Engineer: The target is a DNA polymerase beta domain protein region from Bacillaceae.

Target sequence: MLTSALQQRIIDVLTTKLSPWVIYLFGSYAQGSERPDSDLDLAVAAERTLEPYTLFMTGQEIASLTGKEVDLVDLKAASTVFQVQIISTGQVIYCTNENRRLQYEATVLKMYARLNEERKAILDGIKERGSIYDT

Starting binder: SRAERRLFRRYLKFLIINRLQDAFADAGIKVTKKQLAAPVDAELAKVEGSEGYEEMFEEFKAKMAQ

Here is the predicted structure of the unmutated complex.
Amino acid sequence: MLTSALQQRIIDVLTTKLSPWVIYLFGSYAQGSERPDSDLDLAVAAERTLEPYTLFMTGQEIASLTGKEVDLVDLKAASTVFQVQIISTGQVIYCTNENRRLQYEATVLKMYARLNEERKAILDGIKERGSIYDT
Amino acid sequence: SRAERRLFRRYLKFLIINRLQDAFADAGIKVTKKQLAAPVDAELAKVEGSEGYEEMFEEFKAKMAQ
């Protein structure tokens, strides 16, 4: 578990450097299953484009601050499936607009549901061909 | 410098691991950054010193100087 003080320091670095509108804590620290050597997993969404270099250097600052390995994810650059994993298992630690967050999460889940329908159709087609060959 | 090369290597690992996490998530396979670290280190060792690697390193240094 992160202390409230340490978590606030992490939020301060992220807001100063990246100007995010939402921050998620995810992975083992969000689930309470962390070990001393566990990575600190953080995800952000911002209005502006986040360059990978900026994301990396911000992560390095948090690693120096916390003494932990840091995984810092830009939600806008992550796949839909990865975004679903983060929003469904993570913890919101900072948000400037809760209605926006709810709309964002609903949008991601709708995209995921559509992706699953497309994959189901493909998989069902494979099963049908497999059944034909079995006969 | 050696310090710059170490930081650059960490930056490349960061980029590659993020792409791999996305790819595995899309395939429905859960992986941790820890599980990916050794395979990524092995692949980086194969290309360290190559012309492409050195070009990326020079670009990284230029970005640090800004």

Analyst: Every structure and binding outcome discussed here is a computational prediction, not a measurement.

Engineer: Is A25L, in the binder's first helix, an upgrade over the starting design?

Analyst: Yes, it's a predicted upgrade. Alanine touches only the target's V81, while leucine also reaches F82 and makes a backbone hydrogen bond with R119. The larger side chain probably covers this hydrophobic patch better. This variant becomes the reference.

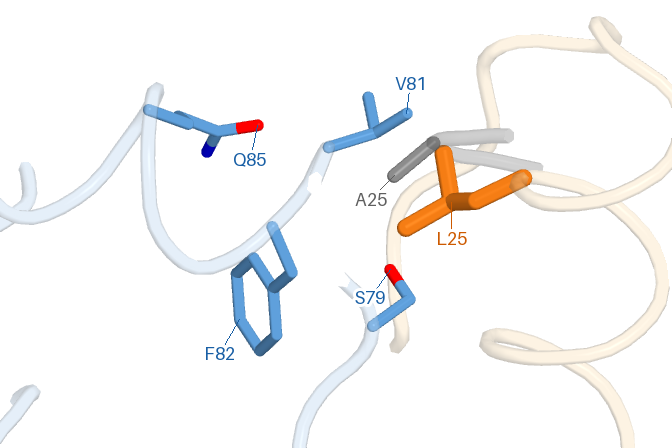
Binder substitution A25L near target S79, V81, F82 and Q85, with the old side chain gray, the new one orange and target residues blue. The close-ups each come from a single predicted structure, whose polar contacts are dashed; a bond that most other predictions lack is treated as absent in the text.

Engineer: True or false: R10K with Q21R, both in helix 1, weakens binding.

Analyst: False, predicted binding strengthens. Position 10 stays against target F56 but loses its hydrogen bond to Q60. Position 21 keeps target F82 and adds a salt bridge to D71, while binder K33 gains bridges to D39 and D41. Positive charge plausibly suits this acidic patch, though this trial can't divide the credit. Both substitutions join the reference.

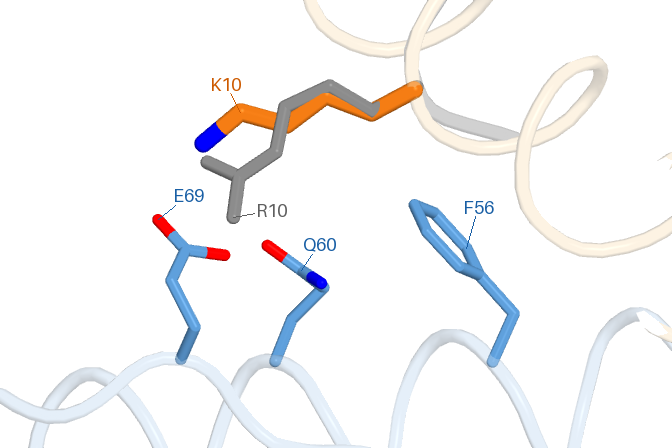
R10K with target F56, Q60 and E69.

Engineer: I need a binder at least as good as the reference. Does reverting with K10R clear that bar?

Analyst: Yes, it's predicted to match it. Arginine keeps target F56 and restores the Q60 hydrogen bond without clear benefit, suggesting that Q21R drove the previous gain. The reference keeps K10.

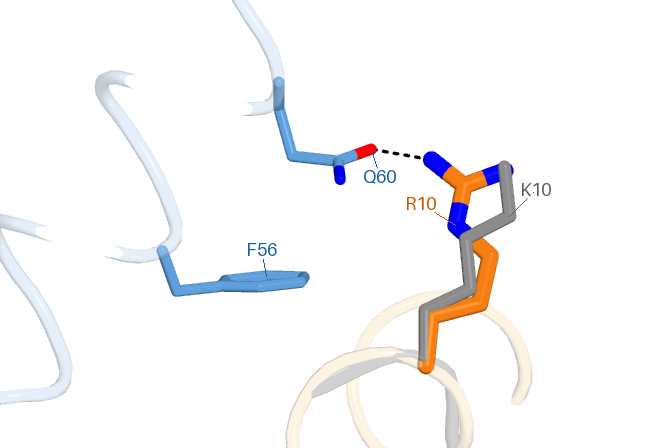
K10R with target F56 and Q60.

Engineer: Can you tell me whether L7F with L25V damages the interface?

Analyst: Yes, predicted binding suffers badly. In helix 1, F7 adds target Q60 to leucine's partners, F56 and M57. V25 still meets target V81 and F82, but binder D22 loses its hydrogen bond to the S79 backbone. Phenylalanine may be too bulky, or valine too short and less suited to a helix. Neither is kept.

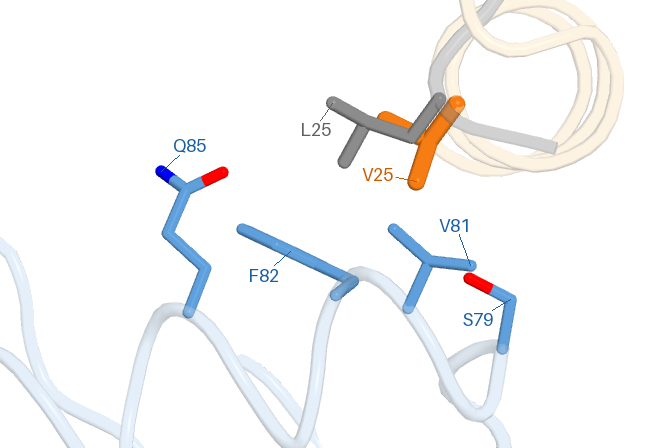
L25V with target S79, V81, F82 and Q85.

Engineer: Is F60I, in the binder's third helix, an upgrade?

Analyst: No, it's a sideways move in the predictions. Isoleucine holds target Y53 but lets go of F56. Elsewhere, binder K10 gains a hydrogen bond to target Q60, while binder K33 loses its bridges to D41 and D71. The ring appears dispensable, but the reference stands.

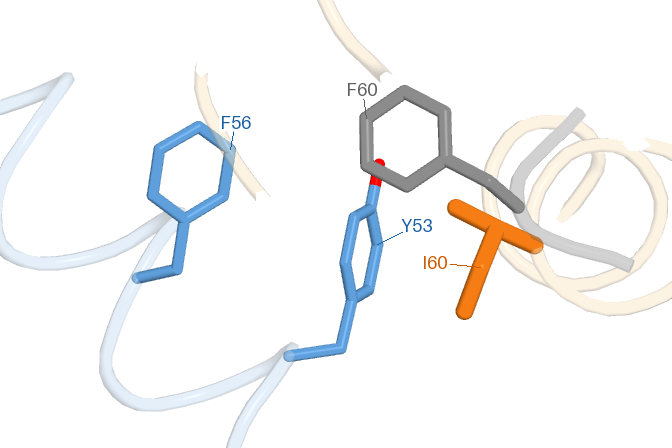
F60I with target Y53 and F56.

Engineer: True or false: Y11L with D22Y, both in helix 1, weakens binding.

Analyst: True, it's predicted to be much weaker. Y11 lies against target Y53 and F56, whereas leucine reaches only F56. Y22 spreads over target A77, A78, S79 and F82, but gives up aspartate's hydrogen bond to the S79 backbone. Either loss could be responsible, and both substitutions are dropped.

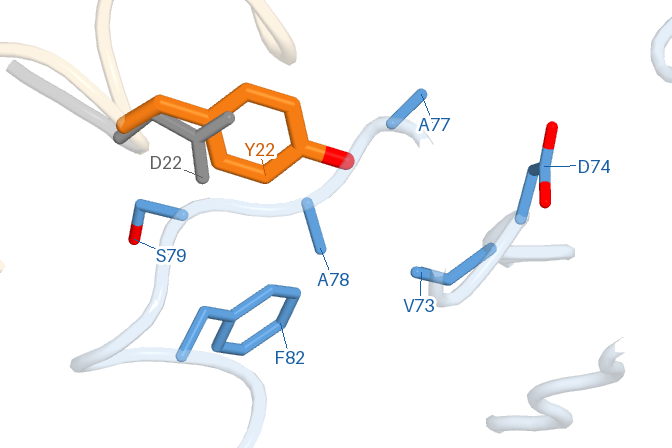
D22Y with target V73, D74, A77, A78, S79 and F82.

Engineer: Does F14L alone at least match the reference?

Analyst: No, it falls far short in predicted binding. From helix 1, phenylalanine spans target L55 and F56, while leucine touches only F56. A new salt bridge from binder K10 to target E69 doesn't rescue it. This site seems to need a ring's reach and breadth, so F14 stays.

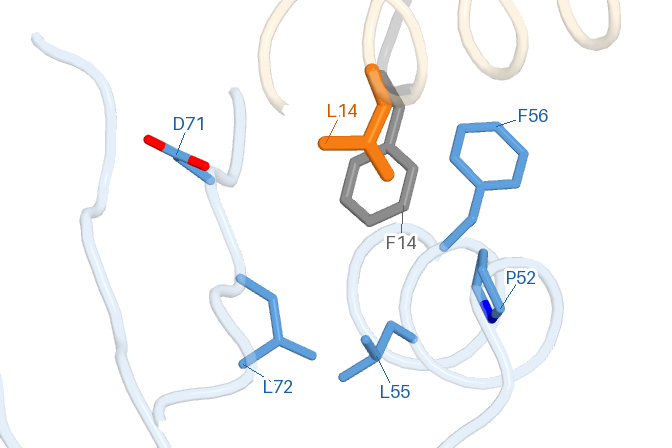
F14L with target P52, L55, F56, D71 and L72.

Engineer: Does F14L combined with D26E harm the interface?

Analyst: Yes, the predicted damage is large. L14 again misses target L55. In helix 1, E26 touches target S79 but lacks aspartate's hydrogen bond to it and the backbone bond with R119. F14L alone already causes a large drop, so this says little about D26E. The reference is unchanged.

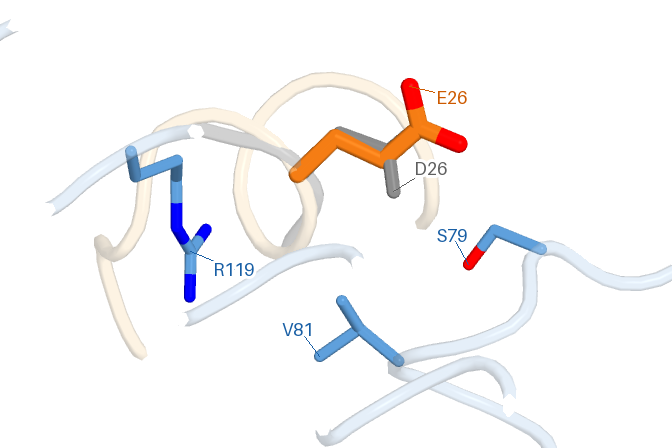
D26E with target S79, V81 and R119.

Engineer: Would F14Y with D22N be an upgrade?

Analyst: Yes, modelled binding improves. Y14 retains target L55 and F56 and adds a hydrogen bond to the L72 backbone. N22 keeps the bond to the target's S79 backbone, adds one to that of A77, and touches A78. Each preserves the old shape while adding a hydrogen bond donor, so either or both may help. They enter the reference together.

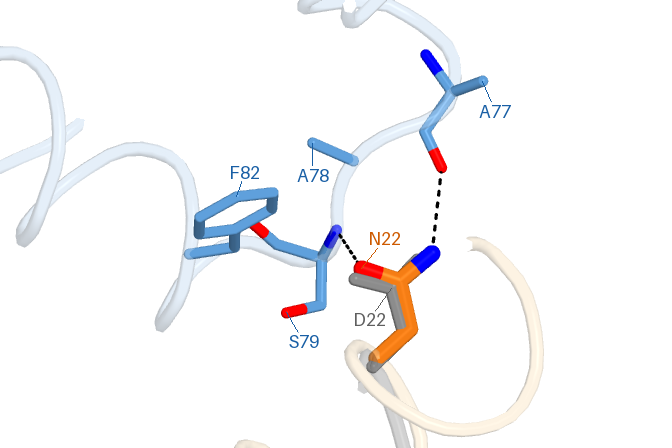
D22N with target A77, A78, S79 and F82.

Engineer: True or false: Y11W with L25V makes a weaker binder.

Analyst: True, predicted binding drops sharply. W11 adds target P52 to Y53 and F56, and V25 keeps V81 and F82. However, binder L7 loses target M57, and binder D26 and M64 lose backbone hydrogen bonds with R119 and Y53. Valine is suspect after featuring in another large drop, but tryptophan's bulk could also shift the helix. Neither is retained.

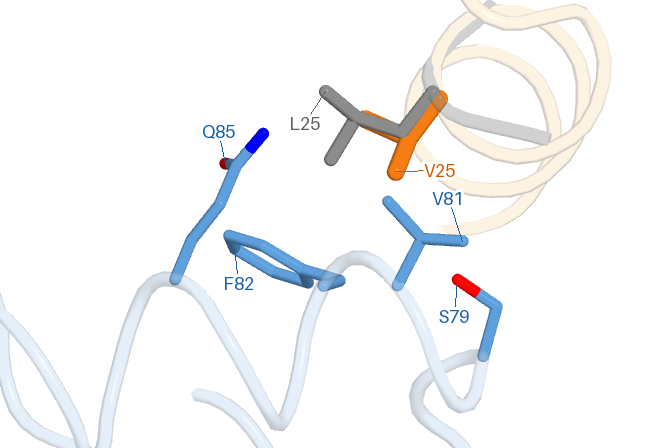
L25V with target S79, V81, F82 and Q85.

Engineer: Is the L7D variant at least as good as the reference?

Analyst: No, it's predicted to fall short. Leucine rests against target F56, M57 and Q60, whereas aspartate only grazes F56. Binder F60 also loses target F56. A short, charged side chain probably suits this largely nonpolar surface poorly, and L7 stays.

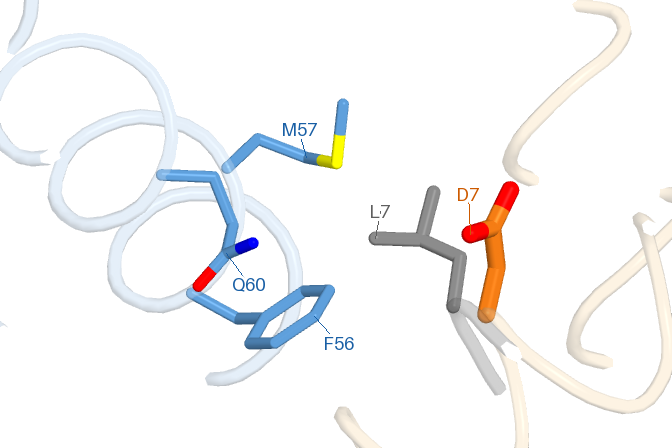
L7D with target F56, M57 and Q60.

Engineer: Can you tell me whether R21L hurts the interface?

Analyst: Yes, binding is expected to suffer. Leucine preserves contact with target F82 but cannot form the D71 salt bridge. Binder Y14 also loses target L55, and binder N22 its bond to A77. Arginine's charge therefore seems to matter, perhaps steadying nearby contacts too. R21 remains.

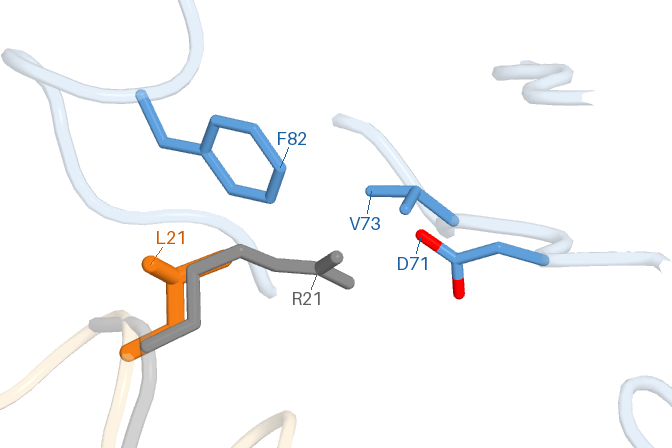
R21L with target D71, V73 and F82.

Engineer: Is D26E with K63L an upgrade?

Analyst: No, the prediction is about level. This time E26 keeps the hydrogen bond to target S79, and it bonds to the T80 backbone while losing the link to R119. In helix 3, L63 meets target Y53 just as lysine does. The pair seems tolerated, but isn't adopted.

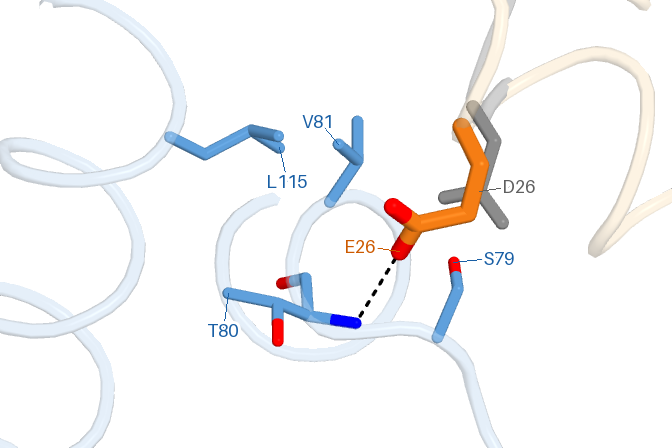
D26E with target S79, T80, V81 and L115.

Engineer: True or false: K10I with K63F weakens binding.

Analyst: True, modelled binding is far weaker. I10 still touches target F56, and F63 still touches Y53, though binder L7 loses M57 and Q60. Those contacts don't readily explain so large a drop, or say which substitution causes it. Both lysines stay.

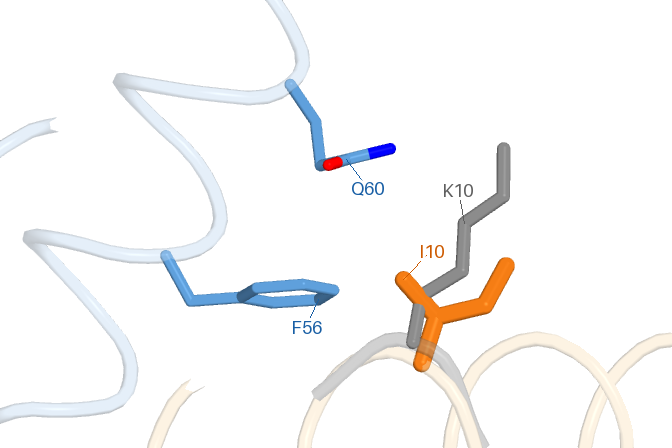
K10I with target F56 and Q60.

Engineer: Does N22Y with K63V meet the bar set by the reference?

Analyst: No, it's predicted to miss by a wide margin. Y22 gains target F82 but forfeits the hydrogen bonds to the A77 and S79 backbone. V63 keeps target Y53, while binder Y14 loses L55. Tyrosine at 22 again accompanies a large drop, suggesting the loop prefers a compact polar partner, though valine may share the blame. Neither is carried forward.

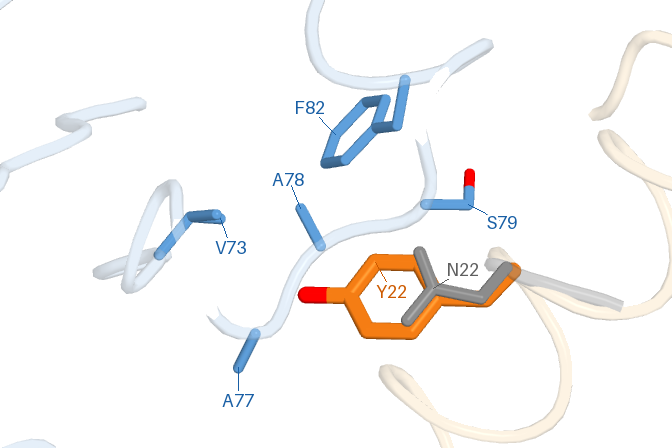
N22Y with target V73, A77, A78, S79 and F82.

Engineer: Does K33R, in the binder's second helix, damage the interface?

Analyst: No, predicted binding holds. Lysine forms salt bridges with target D39, D41 and D71, while arginine bridges D39 and E69 and still touches D71. Either positive side chain apparently finds partners here. The reference keeps K33.

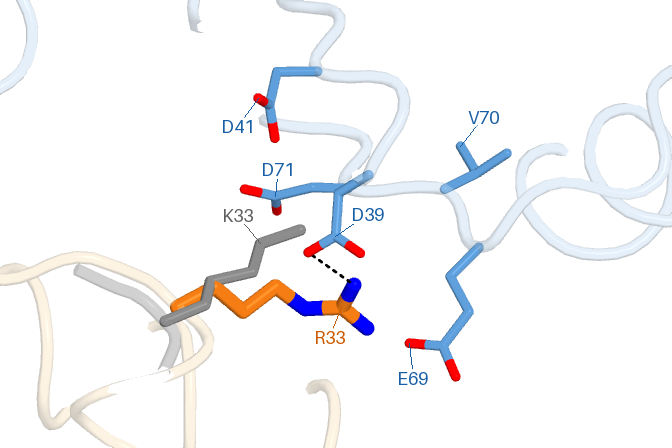
K33R with target D39, D41, E69, V70 and D71.

Engineer: Which design is best overall?

Analyst: The one carrying R10K, F14Y, Q21R, D22N and A25L. Its predicted binding is far better than the starting design's, and its interface is modelled with confidence.

Final binder: SRAERRLFRKYLKYLIINRLRNAFLDAGIKVTKKQLAAPVDAELAKVEGSEGYEEMFEEFKAKMAQ

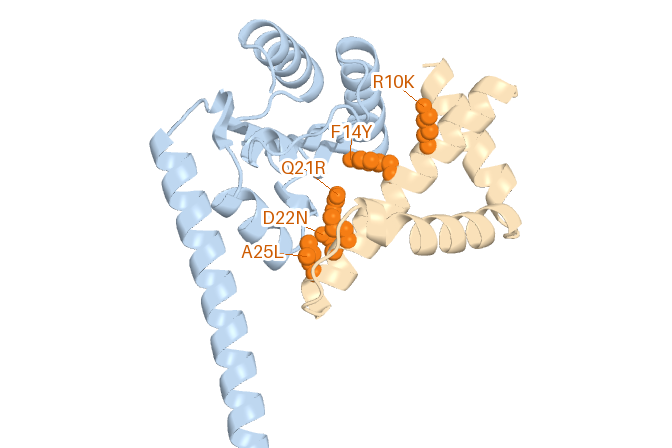
The whole final complex, with the target pale blue, the binder pale orange and side chains that differ from the start as orange spheres.

Engineer: What does this target want from a binder?

Analyst: The predictions favor nonpolar cover for the target's Y53, L55, F56 and M57, with leucine at binder position 7, tyrosine at 11 and an aromatic ring at 14. The best design uses tyrosine at 14, which also bonds to the target's L72 backbone. Binder L25 suits target V81 and F82. The target's A77 to S79 loop seems to prefer a compact hydrogen bonding partner at binder 22, such as asparagine. Its acidic patch around D39, D41 and D71 favors arginine at binder 21 and lysine or arginine at 33.

The binder has some predicted latitude: arginine at 10, isoleucine at 60, or E26 paired with L63. The clearest things to avoid are aspartate at 7 and leucine at 14 or 21. Valine at 25 and tyrosine at 22 also look risky, as do replacing Y11 and introducing F7, I10, F63 or V63, though that evidence comes only from paired substitutions.